The binder covers a surface made mostly of β-strands on the epsilon subunit of F0F1 ATP synthase from an Alphaproteobacteria bacterium. Hydrophobic side chains lie there beside serines, glutamines and acidic residues. The binder is an antibody Fv with a heavy chain (HC) and a light chain (LC). None of these designs has been made or tested, so every structure and binding effect is a prediction.

Target sequence: MTKLQFELVSPEGSVLSAQVDSVRVPSSEGEFGALARHSPLMAIIATARDADSPVILEVSNDGTISQYQIEGGFVDVTPLSVSVLATQITKL

Starting design: VH: EVQLQQSGPELVKPGASVKMSCKASGYILAIKPMHWVKQKPGQGLEWIGYIFPFFDTIKYNEKFKGKATLTSDKSSSTAYMELSSLASEDSAVYYCARGFLNFIMDYWGQGTLVTVSA VL: NIMMTQSPSSLAVSAGEKVTMSCKSSQSLFDSKNNNNLLAWYQQKPGQSPKLLIYWASTRDSGVPDRFTGSGSGTDFTLTISSVQAEDLAVYYCHQNYSGHTFGGGTKLEIK

Numbering runs sequentially along each chain and follows no antibody scheme. Binder residues carry HC or LC, and residues without either label belong to the target. Each round is built on, and compared with, the working design, meaning the best so far.

Round 1 makes the substitution HC Lys32→Leu in CDR-H1, where the lysine forms a salt bridge with target Glu7 and a hydrogen bond to Ser83. Following this substitution, the complex is predicted to be far less stable, and the lysine stays. No reliable pose emerges, so there are no new contacts to read. Leucine has neither a charge nor a side-chain donor, and probably leaves both target residues without their partner.

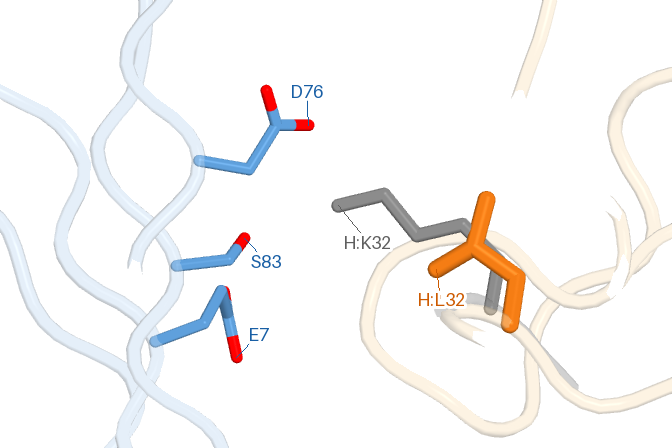
HC Lys32→Leu near target Glu7, Asp76 and Ser83, with the old side chain gray, the new one orange and target residues blue. Each close-up shows one of several predicted models, with close polar atoms joined by dashes; the text follows the consensus of the predictions, so the two can differ.

Round 2 pairs HC Phe103→Met in CDR-H3 with LC Thr59→Asp in CDR-L2. The phenylalanine rests against target Gly13, and the threonine grazes Gln19. Predicted binding after the pair: improved, so both enter the working design. The methionine makes no lasting target contact and the aspartate still only grazes Gln19, but LC Tyr55 gains a hydrogen bond to Gln19. The benefit may be indirect, and neither substitution can be credited alone.

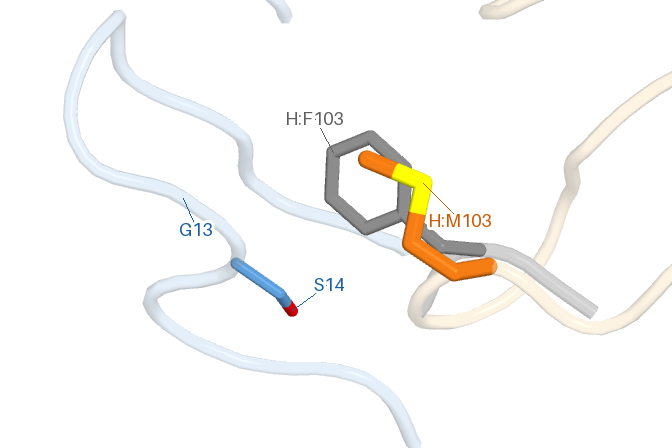
HC Phe103→Met beside target Gly13 and Ser14.

Round 3 tries LC Asp59→Gln, replacing the aspartate that brushes target Gln19. If tested, it should come out about level with the working design, which keeps the aspartate. Glutamine touches Gln19 just as lightly, and elsewhere HC Ile28 meets target Phe74. This position seems too peripheral for its negative charge to matter much.

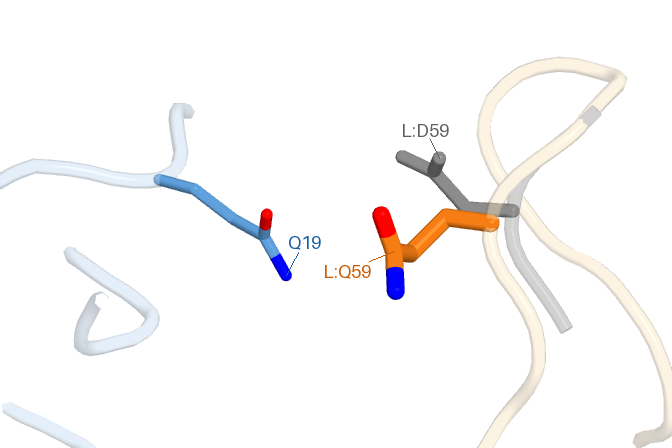
LC Asp59→Gln beside target Gln19.

Round 4 introduces HC Asn102→Val in CDR-H3. The asparagine makes backbone hydrogen bonds with target Glu7 and Ser17 and lies against Ser14. For this substitution, computed binding is far lower, and it is dropped. Valine keeps the Glu7 bond but leaves both serines to lean on Glu7 and Val9. Some packing is gained elsewhere, while HC Lys32 loses its bond to Ser83 and HC Phe100 comes away from Gln5 and Glu7. A branched, nonpolar residue may reseat the loop and disturb its neighbours.

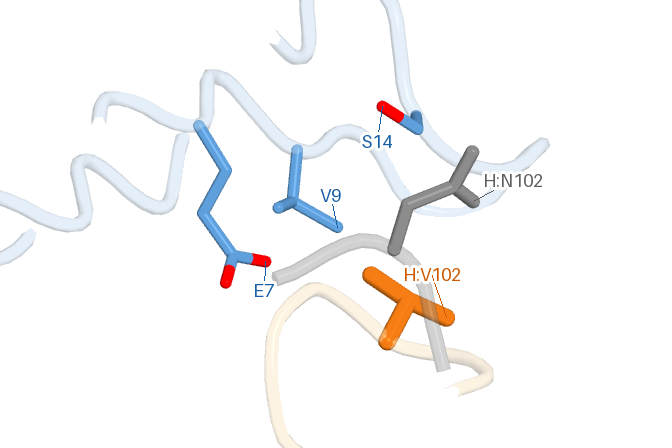
HC Asn102→Val near target Glu7, Val9 and Ser14, with the old binder laid onto the new pose.

Round 5 moves next door with HC Leu101→Gln. The leucine sits against target Gln5 and has a backbone hydrogen bond with Glu7. Modelled binding with this substitution worsens sharply, so the leucine remains. Glutamine keeps the backbone bond and adds a hydrogen bond to Ser17, but gives up the Gln5 packing. HC Phe100 also loses Glu7 and HC Asn102 loses Ser14, although LC Trp56 gains Gln19. The new polar contact apparently cannot repay looser packing along CDR-H3.

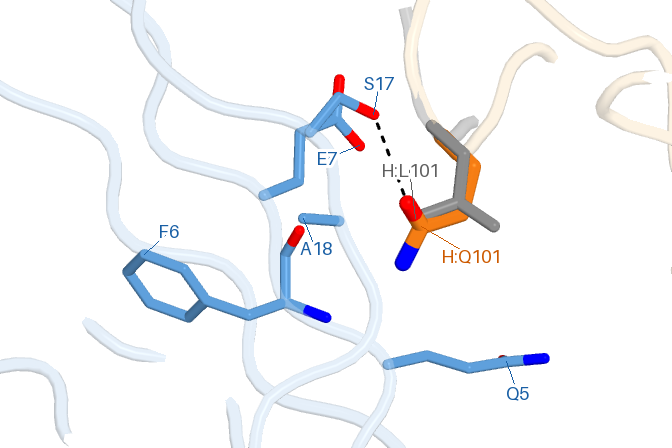
HC Leu101→Gln among target Gln5, Phe6, Glu7, Ser17 and Ala18.

Round 6 combines HC Phe54→Tyr in CDR-H2 with LC Tyr55→Trp in the framework. The phenylalanine covers target Phe74 and Leu85, while LC Tyr55 hydrogen-bonds to Gln5 and Gln19. Following these substitutions, the complex is expected to be less stable, and neither is kept. HC Tyr54 holds the same partners, LC Trp55 merely rests on Gln5, and HC Phe100 loses Glu7. Removing the light-chain hydroxyl and its bonds is a plausible cost, though adding a hydroxyl at the hydrophobic patch could also contribute.

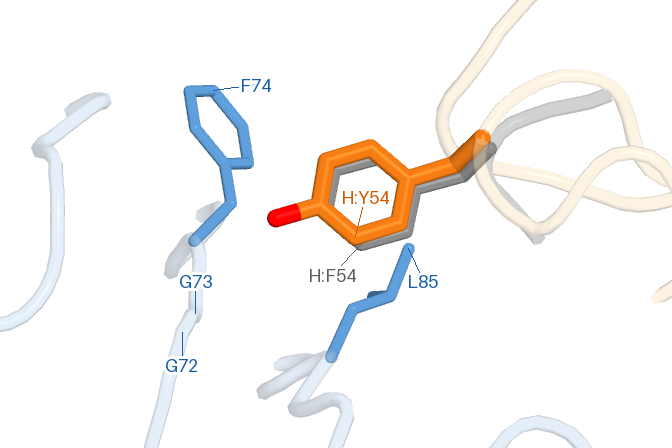
HC Phe54→Tyr near target Gly72, Gly73, Phe74 and Leu85.

Round 7 applies HC Phe54→Thr alone, replacing the ring that lies on target Phe74 and Leu85. Binding after this substitution: reduced, by prediction, so the working design stands. Threonine reaches Leu85 but not Phe74. It is probably too short to span the patch, and it offers no aromatic face.

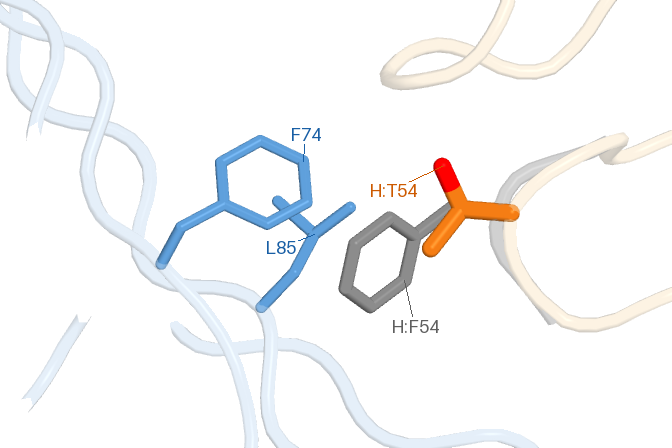
HC Phe54→Thr beside target Phe74 and Leu85.

Round 8 makes HC Phe52→Leu, also in CDR-H2, where the ring presses against target Val9 and Leu85. If tested, this variant should come out roughly even with the working design, and it is not adopted. Leucine only skims those residues, while HC Ile28 gains contact with Phe74 and HC Phe55 with Thr87. Those gains may offset the loss, or this ring may simply contribute little.

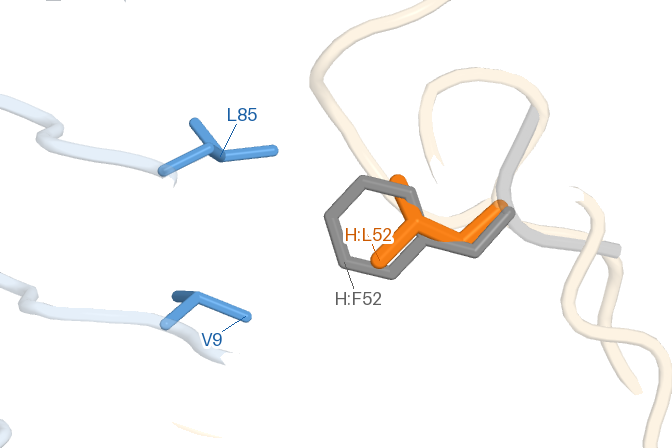
HC Phe52→Leu beside target Val9 and Leu85.

Round 9 tries LC Asn34→His in CDR-L1. The asparagine lies against target Leu16 and hydrogen-bonds to the backbone of Ser17. For this substitution, predicted binding is higher, and histidine joins the working design. It trades the Ser17 bond for hydrogen bonds to the backbone and side chain of Ser14, and nestles against Ser14, Leu16 and Ser17. HC Ile28 also meets Phe74. The imidazole likely suits this strand because it combines polar nitrogens with a flat packing surface.

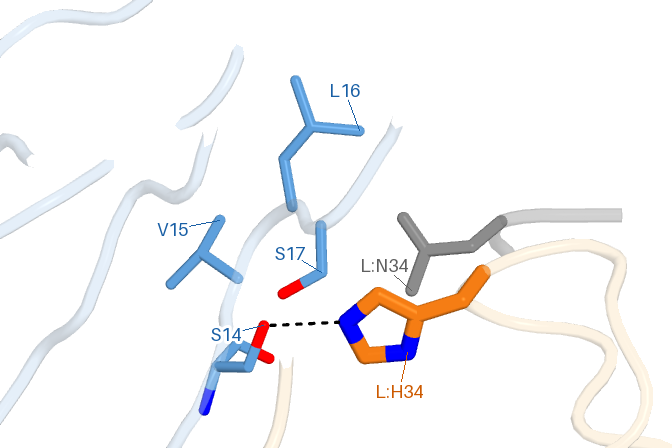
LC Asn34→His along target Ser14, Val15, Leu16 and Ser17.

Round 10 returns to the ring over target Phe74 and Leu85 with HC Phe54→Met. Computed binding with methionine worsens, and phenylalanine is retained. Like threonine, methionine contacts Leu85 and misses Phe74. Since it is both long and nonpolar, the result suggests that the shape of the ring matters beyond hydrophobicity alone.

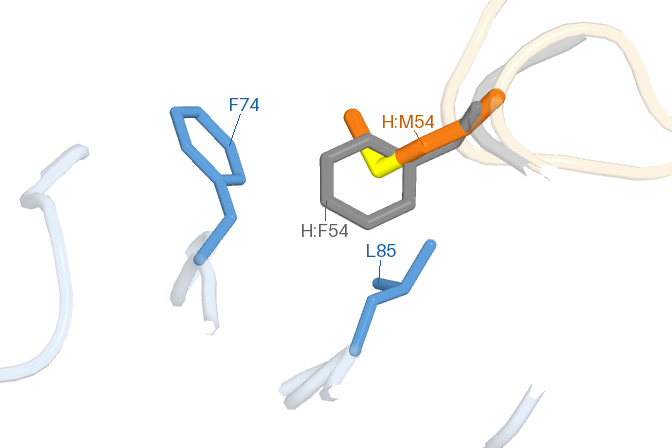
HC Phe54→Met beside target Phe74 and Leu85.

Round 11 pairs HC Asn102→Gln with LC Asp59→Ser. In the current working design the asparagine touches target Ser14 and has a backbone hydrogen bond with Ser17, while the aspartate grazes Gln19. Following the pair, the modelled complex is less stable, and both are set aside. Glutamine leaves Ser14, rests on Ser17 and makes its backbone bond with Glu7, while serine still grazes Gln19. Rounds 3 and 4 point to the heavy-chain change as the likelier cause, but it is not isolated here.

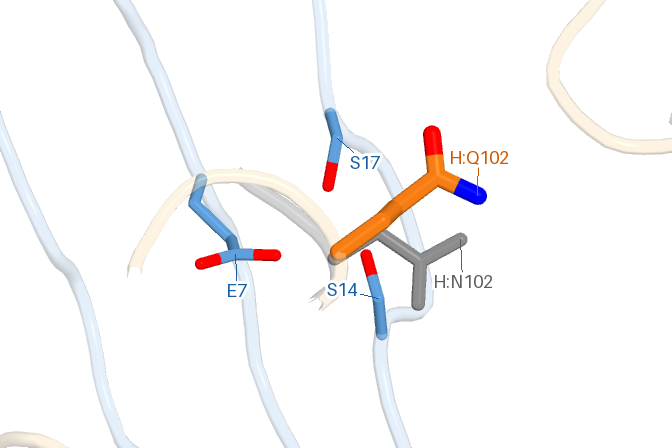
HC Asn102→Gln near target Glu7, Ser14 and Ser17.

Round 12 introduces HC Phe54→Arg, again at the contact with target Phe74 and Leu85. Expected binding after this substitution: greatly reduced, leaving the working design as it is. The variant cannot be placed on the target with confidence. Burying a charge against nonpolar side chains would be costly, which may explain why arginine fares worse than threonine or methionine.

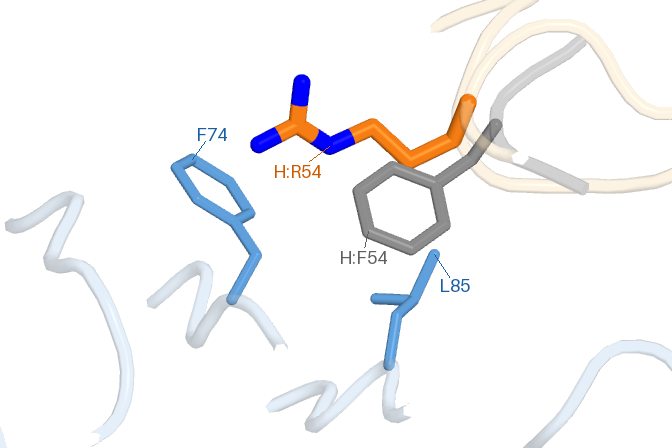
HC Phe54→Arg beside target Phe74 and Leu85.

Round 13 combines HC Phe100→Met in CDR-H3 with LC His34→Asn. The phenylalanine lies across target Gln5, Glu7 and Ser81, and the histidine bonds to Ser14 while also touching Leu16 and Ser17. If tested, the pair should come out far behind the working design, so neither is carried forward. Methionine only brushes Glu7, asparagine returns to Leu16 and the Ser17 backbone, and HC Ile28 loses Phe74. Undoing round 9 probably explains part of the drop, and losing the broad phenyl ring may add to it.

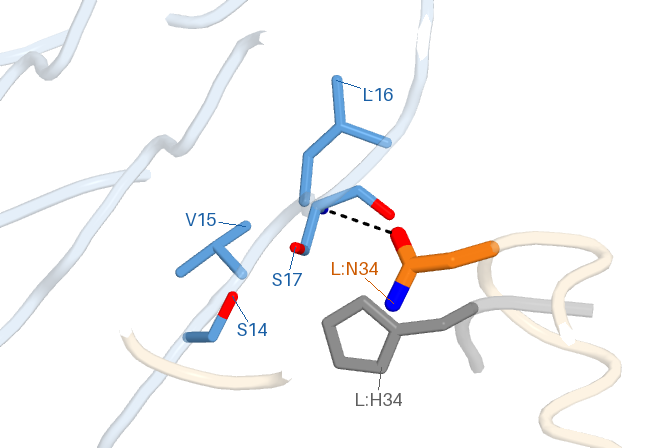
LC His34→Asn along target Ser14, Val15, Leu16 and Ser17.

Round 14 makes HC Phe55→Ala in CDR-H2, where the ring sits among target Val9, Ser10, Pro11, Leu85 and Ala86. For this substitution, predicted binding is much lower, and the phenylalanine stays. No dependable arrangement of the complex is found. A methyl group presumably cannot fill the space where the ring bridges two stretches of the target chain.

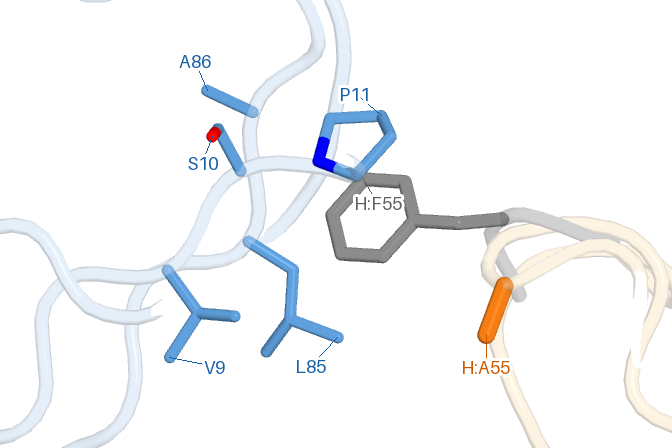
HC Phe55→Ala among target Val9, Ser10, Pro11, Leu85 and Ala86.

Round 15 couples LC His34→Asn with LC His101→Asn in CDR-L3. The first histidine engages target Ser14, Leu16 and Ser17, and the second has no persistent target contact. Modelled binding with the pair worsens, so both histidines remain. LC Asn34 keeps Leu16 and Ser17 and bonds to the Ser17 backbone but loses Ser14, while LC Asn101 still has no regular partner. LC Asn36 gains a bond to the Ser17 backbone and LC Trp56 reaches Gln19. Losing Ser14 is the likely cost, in line with round 9, though an indirect effect from CDR-L3 is possible.

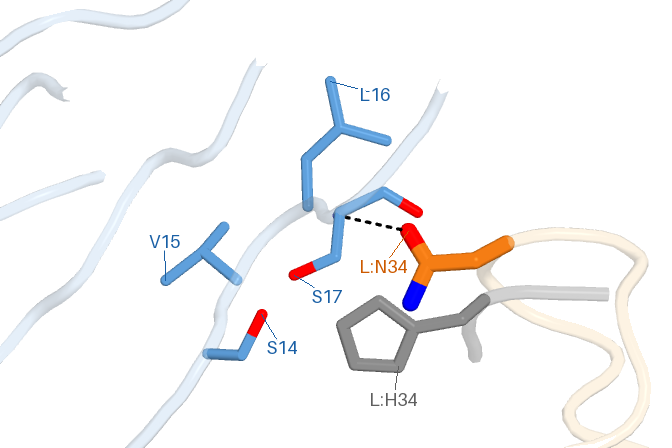
LC His34→Asn beside target Ser14, Val15, Leu16 and Ser17.

Round 16 tries LC His34→Pro, replacing the same side chain that bonds to target Ser14 and lies along Leu16 and Ser17. Following this substitution, the complex is predicted to be far less stable, and proline is not kept. Its pose is too uncertain to assign contacts. Proline cannot donate a hydrogen bond and restricts the backbone, so it may both remove the polar contacts and distort CDR-L1.

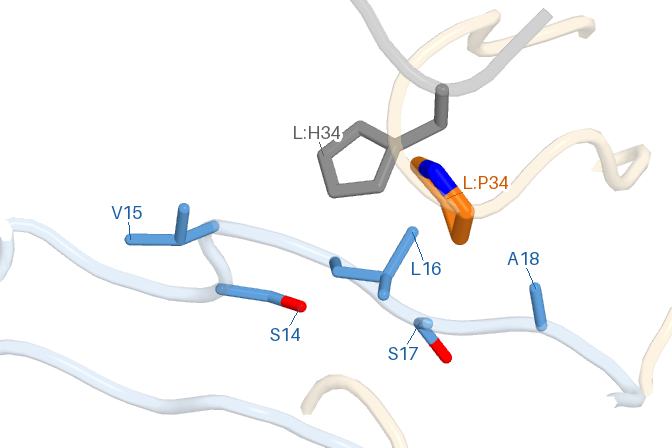
LC His34→Pro near target Ser14, Val15, Leu16, Ser17 and Ala18.

The best design overall is the working design from round 9, carrying HC Phe103→Met, LC Thr59→Asp and LC Asn34→His. It is predicted to bind far better than the start, and its interface is modelled with confidence.

Final design: VH: EVQLQQSGPELVKPGASVKMSCKASGYILAIKPMHWVKQKPGQGLEWIGYIFPFFDTIKYNEKFKGKATLTSDKSSSTAYMELSSLASEDSAVYYCARGFLNMIMDYWGQGTLVTVSA VL: NIMMTQSPSSLAVSAGEKVTMSCKSSQSLFDSKHNNNLLAWYQQKPGQSPKLLIYWASDRDSGVPDRFTGSGSGTDFTLTISSVQAEDLAVYYCHQNYSGHTFGGGTKLEIK

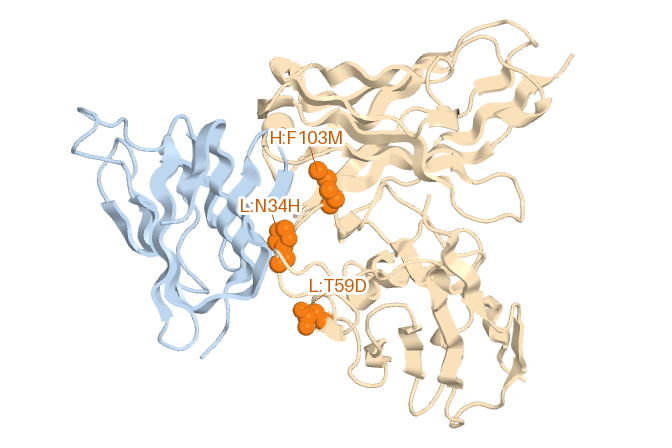
The whole final complex, with the target pale blue, the binder pale orange and side chains that differ from the start as orange spheres.

Against this target, the predictions favor aromatic cover on the hydrophobic patch: HC Phe54 over Phe74 and Leu85, and HC Phe55 among Val9, Pro11, Leu85 and Ala86. They favor a positive partner for Glu7, supplied by HC Lys32. In CDR-H3 they prefer nonpolar packing on Gln5 from HC Leu101, a compact polar HC Asn102 near Ser14 and Ser17, and probably the ring of HC Phe100. On the light chain they favor LC His34, which both packs and hydrogen-bonds at Ser14, and probably the hydroxyl of LC Tyr55 between Gln5 and Gln19. The evidence for HC Phe100 and LC Tyr55 comes only from paired substitutions.

There is some freedom at HC position 52, which accepts leucine, and at LC position 59, which accepts glutamine. The predictions argue against small, flexible or charged replacements for HC Phe54, trimming HC Phe55, making HC Lys32 nonpolar, and proline at LC position 34. They also caution against buying a new hydrogen bond in CDR-H3 at the expense of the packing that loop already has.